# Design review: a nanobody against a plasmid stabilization system protein

The target is plasmid stabilization system protein from Paracoccaceae.

Target sequence: MPVRLTPRARQDLTGIWEHGAAEWGEARANAYLRALAHLFNLIAEFPEMSPLRSEFTPPVRLHPHGAHLVVHLEDTAGVLVLRVISNRQDLLAALDV

Starting nanobody, numbered sequentially along the chain: QVQLVESGGGSVQAGGSLRLSCAASGSRYIFNHWGWYRQAPGKQRELVAAINSNGITYYADFVKGRFTISRDNAKNTVYLQMNSLKPEDTAVYYCKAAYSKGLLSSDSESYWGQGTQVTVSS

None of these binders has been made or tested; all structures and binding outcomes are computed predictions.

## 1. L104G

Our calculations indicate that L104G strongly disfavors complex formation. In the starting design, CDR3 residue L104 rests against target V3, A37 and F40, and its backbone hydrogen-bonds to target N41. With glycine, no reliable bound structure emerges, plausibly because the loop loses a hydrophobic anchor and becomes more flexible. The starting design stays.

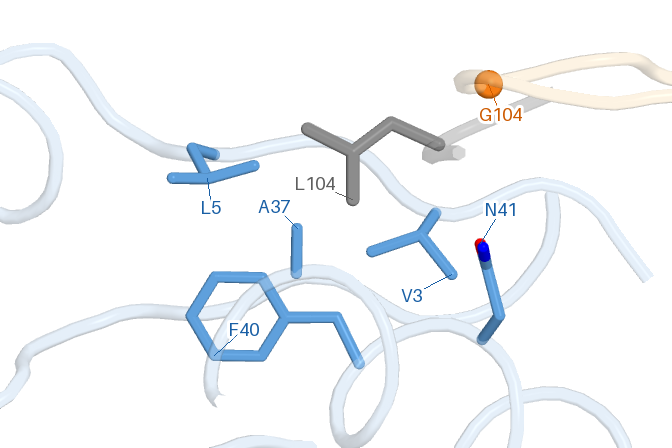
L104G beside target V3, L5, A37, F40 and N41, with the old side chain gray, the new residue orange and the target blue. The close-ups each come from a single predicted structure, whose polar contacts are dashed; the discussion ignores those that don't recur across predictions.

## 2. N52R+K96Y+S106R

Compared with the starting design, N52R+K96Y+S106R produces much looser predicted binding and is dropped. In CDR3, K96 originally hydrogen-bonds to the target E45 backbone and lies against target F46, while S106 meets target P2. CDR2 residue N52 only grazes target H38 and L42. The candidate cannot be placed with confidence. Its bulkier side chains may crowd the interface, but their effects cannot be separated.

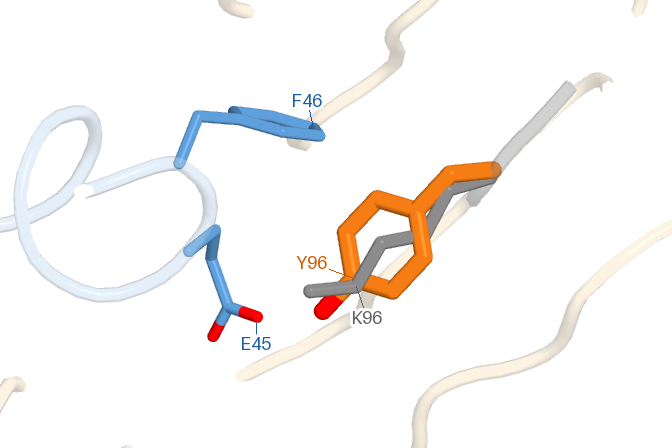
K96Y near target E45 and F46, overlaid on the earlier design's pose.

## 3. G35E+L104I+S106N

If we introduce G35E+L104I+S106N, we see much looser predicted binding, so the starting design stands. CDR1 residue G35 sits at the edge of target F46, where glutamate might bury a charge. In CDR3, isoleucine reshapes the side chain facing target V3, A37 and F40, and asparagine enlarges the one facing target P2. There is no dependable model of the complex to show which matters.

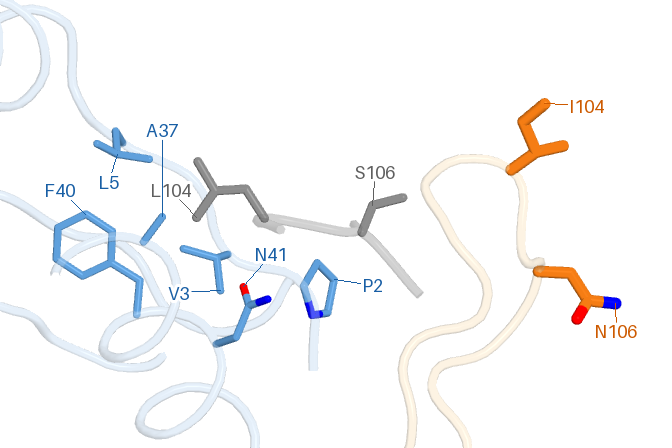
L104I+S106N near target P2, V3, A37, F40 and N41, overlaid on the earlier design's pose.

## 4. S110T

Binding after S110T is predicted to deteriorate, and serine stays. Both serine and threonine at this CDR3 position only brush target E45, so the contacts do not explain the cost of the added methyl group.

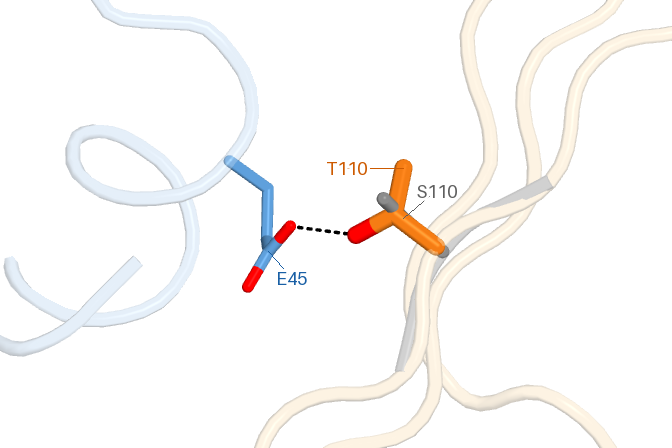
S110T beside target E45.

## 5. Y29F+G102Y+S106G

With Y29F+G102Y+S106G, the binder is expected to bind less readily, and the candidate is set aside. In CDR3, position 102 loses its backbone hydrogen bond to target N41, and position 106 keeps only marginal contact with target P2. Binder I56 also stops packing against target H38. CDR1 position 29 has no persistent contact either way. The weakened contacts could account for the result, though no replacement is isolated.

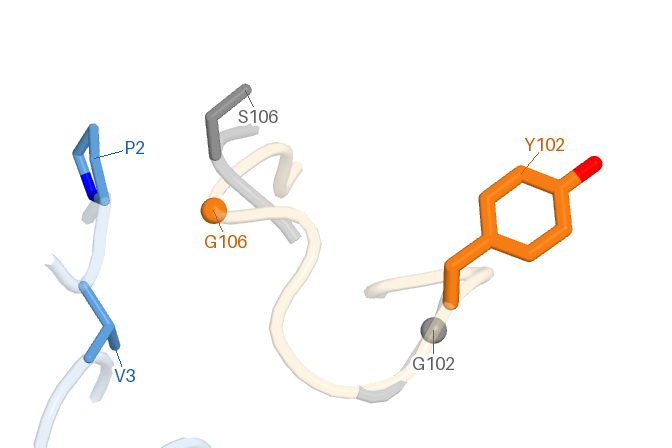
G102Y+S106G with target P2 and V3.

## 6. G35L+I56M

Think of G35L+I56M as a large downgrade to predicted binding; neither replacement is kept. CDR2 residue I56 originally lies across target H38, L39 and L42, whereas the candidate has no trustworthy bound arrangement. Flexible methionine may fit that helical patch poorly, or leucine at binder position 35 may lack room beside target F46.

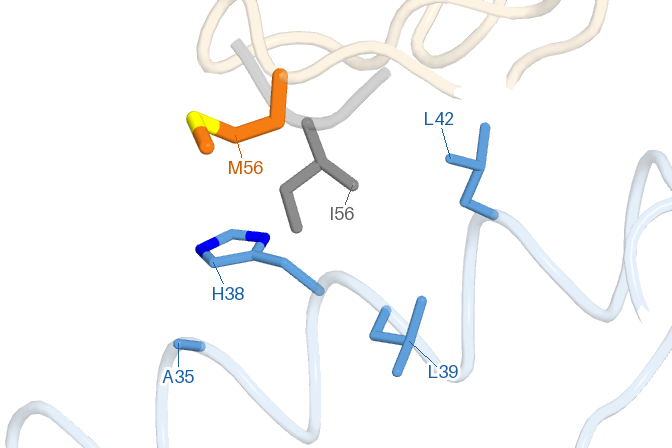
I56M near target A35, H38, L39 and L42, overlaid on the earlier design's pose.

## 7. I56Y+Y58P

Our calculations indicate that I56Y+Y58P disfavors complex formation, so this CDR2 pair is dropped. Binder Y56 retains target L39 and L42, gives up H38 and hydrogen-bonds to H63. Binder P58 retains target M49 and adds L42. Elsewhere, binder N52 settles against target L42 and binder S53 hydrogen-bonds to target H38, but binder H33 loses its packing against target E45. The contacts give no clear explanation; proline may strain the strand it occupies.

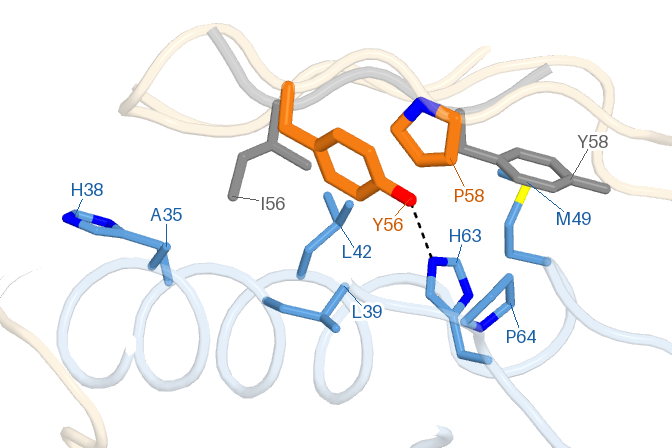
I56Y+Y58P with target H38, L39, L42, M49 and H63.

## 8. G35K+I56V+K96Y

Relative to the starting design, G35K+I56V+K96Y produces much looser predicted binding and is discarded. No bound structure can be assigned reliably. Valine shortens the side chain covering target H38, L39 and L42, and tyrosine removes the amine beside target E45. Glutamate, leucine and lysine at binder position 35 all accompany large losses, which suggests little space near target F46, although each comes with other replacements.

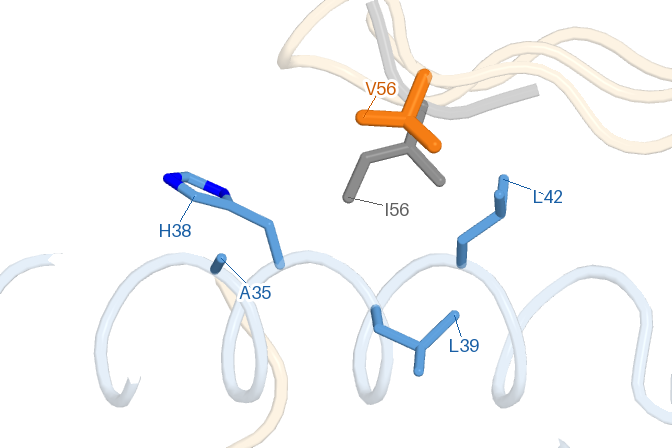
I56V near target A35, H38, L39 and L42, overlaid on the earlier design's pose.

## 9. N52G

If we introduce N52G, we see tighter predicted binding, and this becomes the best design so far. In CDR2, asparagine grazes target H38 and L42, while glycine grazes only L42. The hydrogen bond to target H38 passes from binder N54 to S53, and binder I56 loses its packing against target H38 and L42. Since glycine adds no contact itself, it may help by letting the loop adopt a more relaxed shape.

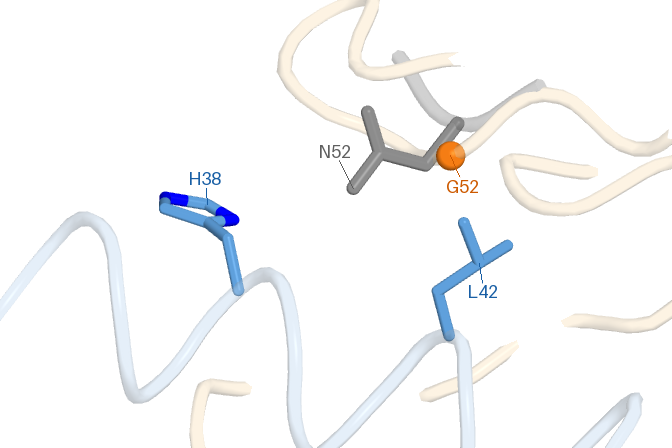
N52G beside target H38 and L42.

## 10. H33N+I56L+S100Y

Binding after H33N+I56L+S100Y is predicted to improve, and all three join N52G. In CDR3, S100 scarcely reaches target N41, whereas Y100 lies against target M1, N41, A44 and E45 and hydrogen-bonds to E45 and the M1 backbone. In CDR2, L56 keeps target L39 and recovers L42. In CDR1, the smaller N33 keeps target L42 but releases N41 and E45.

Binder K96 gains a salt bridge with target E45, while binder S108 loses its hydrogen bond to that residue. Binder L104 loses its packing against target V3 and its backbone bond to target N41. A tyrosine bridging the target's N-terminus and helix is a plausible source of the gain, but this candidate does not isolate it.

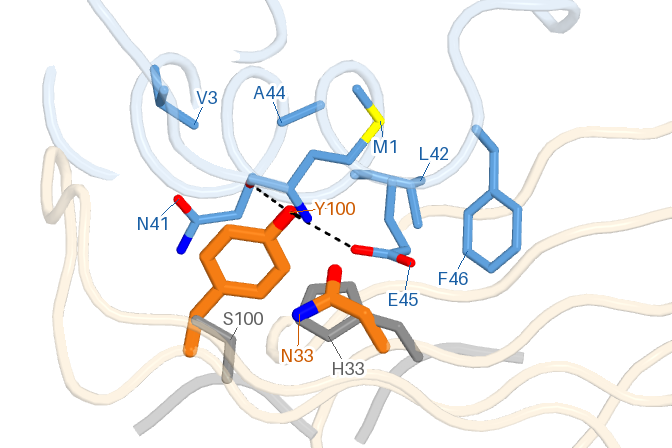
H33N+S100Y with target M1, N41, L42, A44 and E45.

## 11. S53T+N54Q+S110Y

With S53T+N54Q+S110Y, the binder is expected to bind less readily than candidate 10, which remains the best design so far. In CDR2, T53 and Q54 preserve the hydrogen bond and packing at target H38. In CDR3, S110 by now hydrogen-bonds to target E45, which Y110 only skims.

Binder Y100 loses its hydrogen bonds to target M1 and E45 and its packing against E45. New hydrogen bonds link binder Y100 to target H38 and binder N33 to the target N41 backbone, but apparently do not offset the disturbance around target E45.

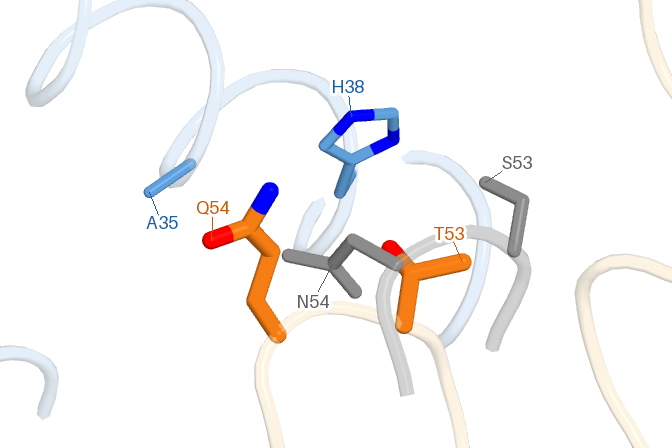
S53T+N54Q beside target A35 and H38.

## 12. I51Y+S106T+D107E

Think of I51Y+S106T+D107E as an upgrade to predicted binding; all three are carried forward. Their own contacts are faint. CDR2 position 51 grazes target L42 before and after. In CDR3, position 106 goes from brushing target P2 and V3 to P2 alone, and E107 comes just within reach of P2. Binder Y100 gains packing against target P2, so the benefit may come indirectly from loop positioning.

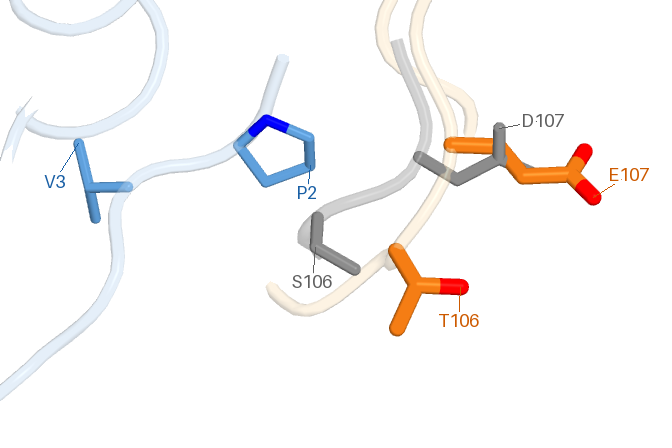
S106T+D107E near target P2 and V3.

## 13. Y100F

Our calculations indicate that Y100F disfavors complex formation, so candidate 12 stays. The CDR3 ring still meets target N41 and E45, but loses the hydrogen bonds to target M1 and E45 and the packing against M1, P2 and A44. Binder S108 also loses its bond to the target M1 backbone. Only a hydroxyl is removed, which suggests that this group holds the loop against the target's N-terminus.

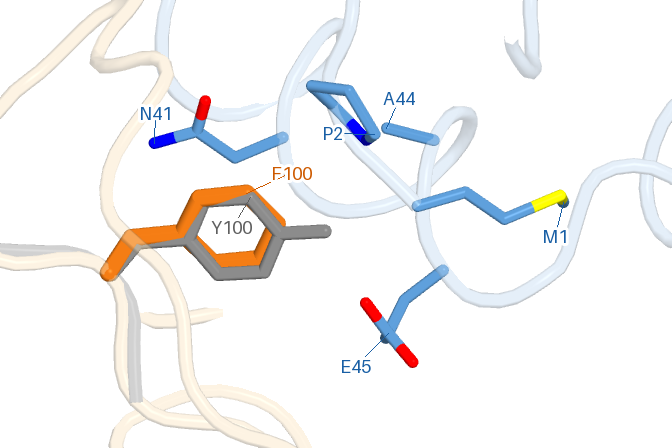
Y100F with target M1, P2, N41, A44 and E45.

## 14. L56V+Y100F

Compared with the best design so far, L56V+Y100F produces looser predicted binding and is not kept. Binder L56 covers target L39 and L42, while the shorter valine hardly reaches L42. Binder F100 contacts target N41, A44 and E45 without tyrosine's hydrogen bonds. Because Y100F is unfavorable alone, the cost of valine remains uncertain.

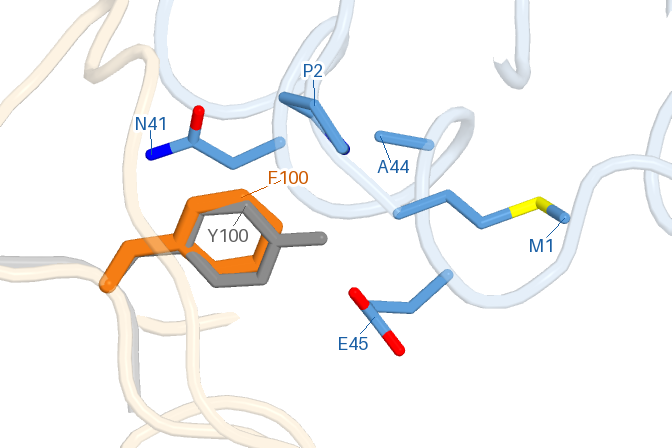
Y100F amid target M1, P2, N41, A44 and E45.

## 15. Y100S

If we introduce Y100S, we see looser predicted binding, and tyrosine stays. Serine gives up the ring's packing and the hydrogen bonds to target M1 and E45, leaving a glancing contact with target N41. Binder S108 regains its hydrogen bond to target E45. Serine's hydroxyl apparently cannot substitute without the reach and surface of the ring.

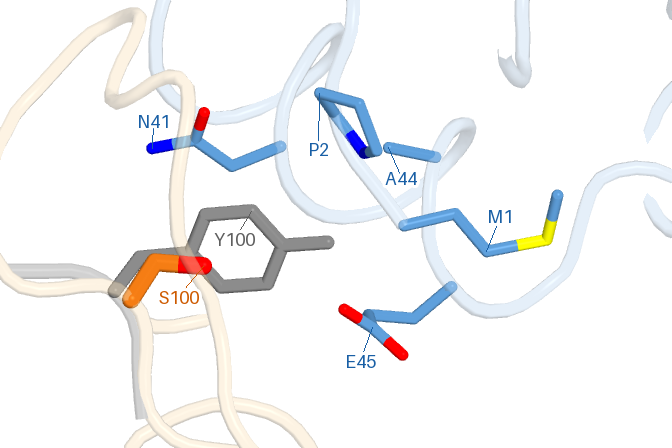
Y100S with target M1, P2, N41, A44 and E45.

## 16. K101P+E109Y

Binding after K101P+E109Y is predicted to improve over candidate 12, making this the best design so far. Neither CDR3 position holds a persistent target contact before or after, although binder A50 gains packing against target L42. Proline restricts the backbone and may steady the loop next to binder Y100, but the contacts do not establish a cause or separate the replacements.

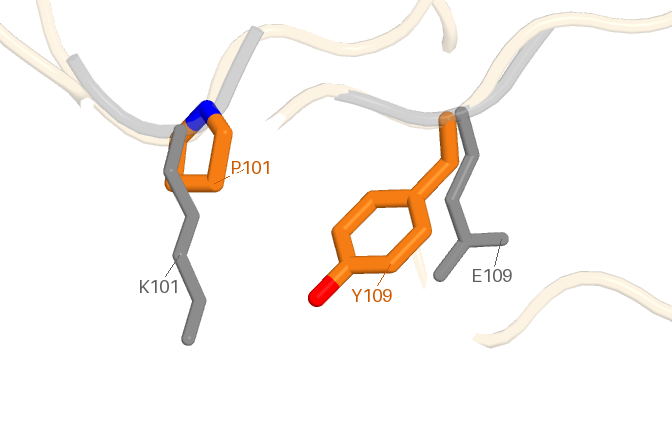
K101P+E109Y, with no target residue close enough to be drawn.

## 17. Y100S

With Y100S applied to candidate 16, the binder is expected to bind far less readily, so tyrosine is retained. Packing against target P2, N41 and E45 and hydrogen bonds to target M1 and E45 give way to a light touch on N41. Binder L104 regains target F40 and its backbone bond to target N41, and binder S108 gains packing against target M1. These contacts appear to be a poor substitute for tyrosine's.

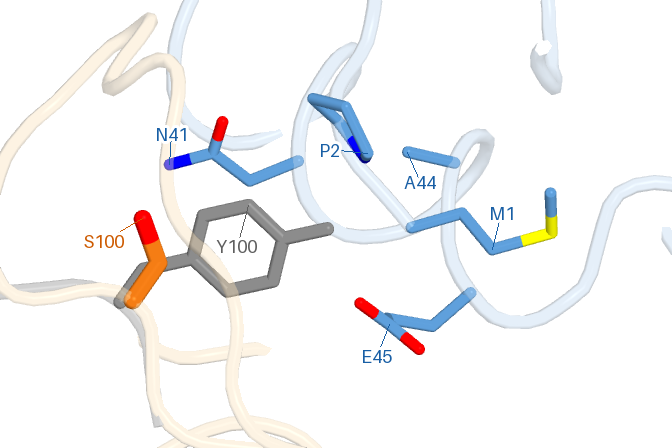
Y100S amid target M1, P2, N41, A44 and E45.

## The resulting design

Candidate 16 is the best overall, carrying H33N+I51Y+N52G+I56L+S100Y+K101P+S106T+D107E+E109Y. Its predicted binding is far better than that of the starting design, and its interface is modelled with confidence.

Final sequence: QVQLVESGGGSVQAGGSLRLSCAASGSRYIFNNWGWYRQAPGKQRELVAAYGSNGLTYYADFVKGRFTISRDNAKNTVYLQMNSLKPEDTAVYYCKAAYYPGLLSTESYSYWGQGTQVTVSS

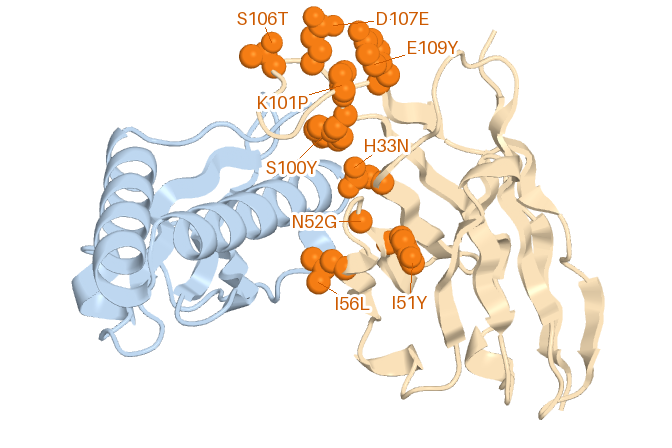
The whole final complex, with the target pale blue, the binder pale orange and side chains that differ from the start as orange spheres.

## What this target wants from a binder

The predictions most clearly favor tyrosine at binder position 100, where it lies against target P2, N41 and E45 and hydrogen-bonds to E45 and the M1 backbone. Both ring and hydroxyl appear to matter. Around it, binder K96 pairs its charge with target E45, binder A98 rests against the same residue, and binder S108 hydrogen-bonds to the target M1 backbone.

The favored design covers the target's hydrophobic L39, L42, F46 and M49 with binder N33, Y37, L47, A50, L56 and Y58, mostly aliphatic or aromatic side chains. Hydroxyls on binder Y37 and S53 suit hydrogen bonding to target E48 and H38, respectively, and binder L103 lies along target R34, A37 and H38. These roles rest mainly on modelled contacts. Glycine at binder position 52 is favored on its own, while the replacements at 33, 51, 56, 101, 106, 107 and 109 are supported only in groups.

The predictions argue against phenylalanine or serine at binder position 100 and threonine at 110. Glycine at 104 is strongly disfavored in the starting design, although L104 is not among the final design's main contacts. Larger residues at 35, tyrosine at 96 and proline at 58 also warrant caution, but each appears only alongside other replacements.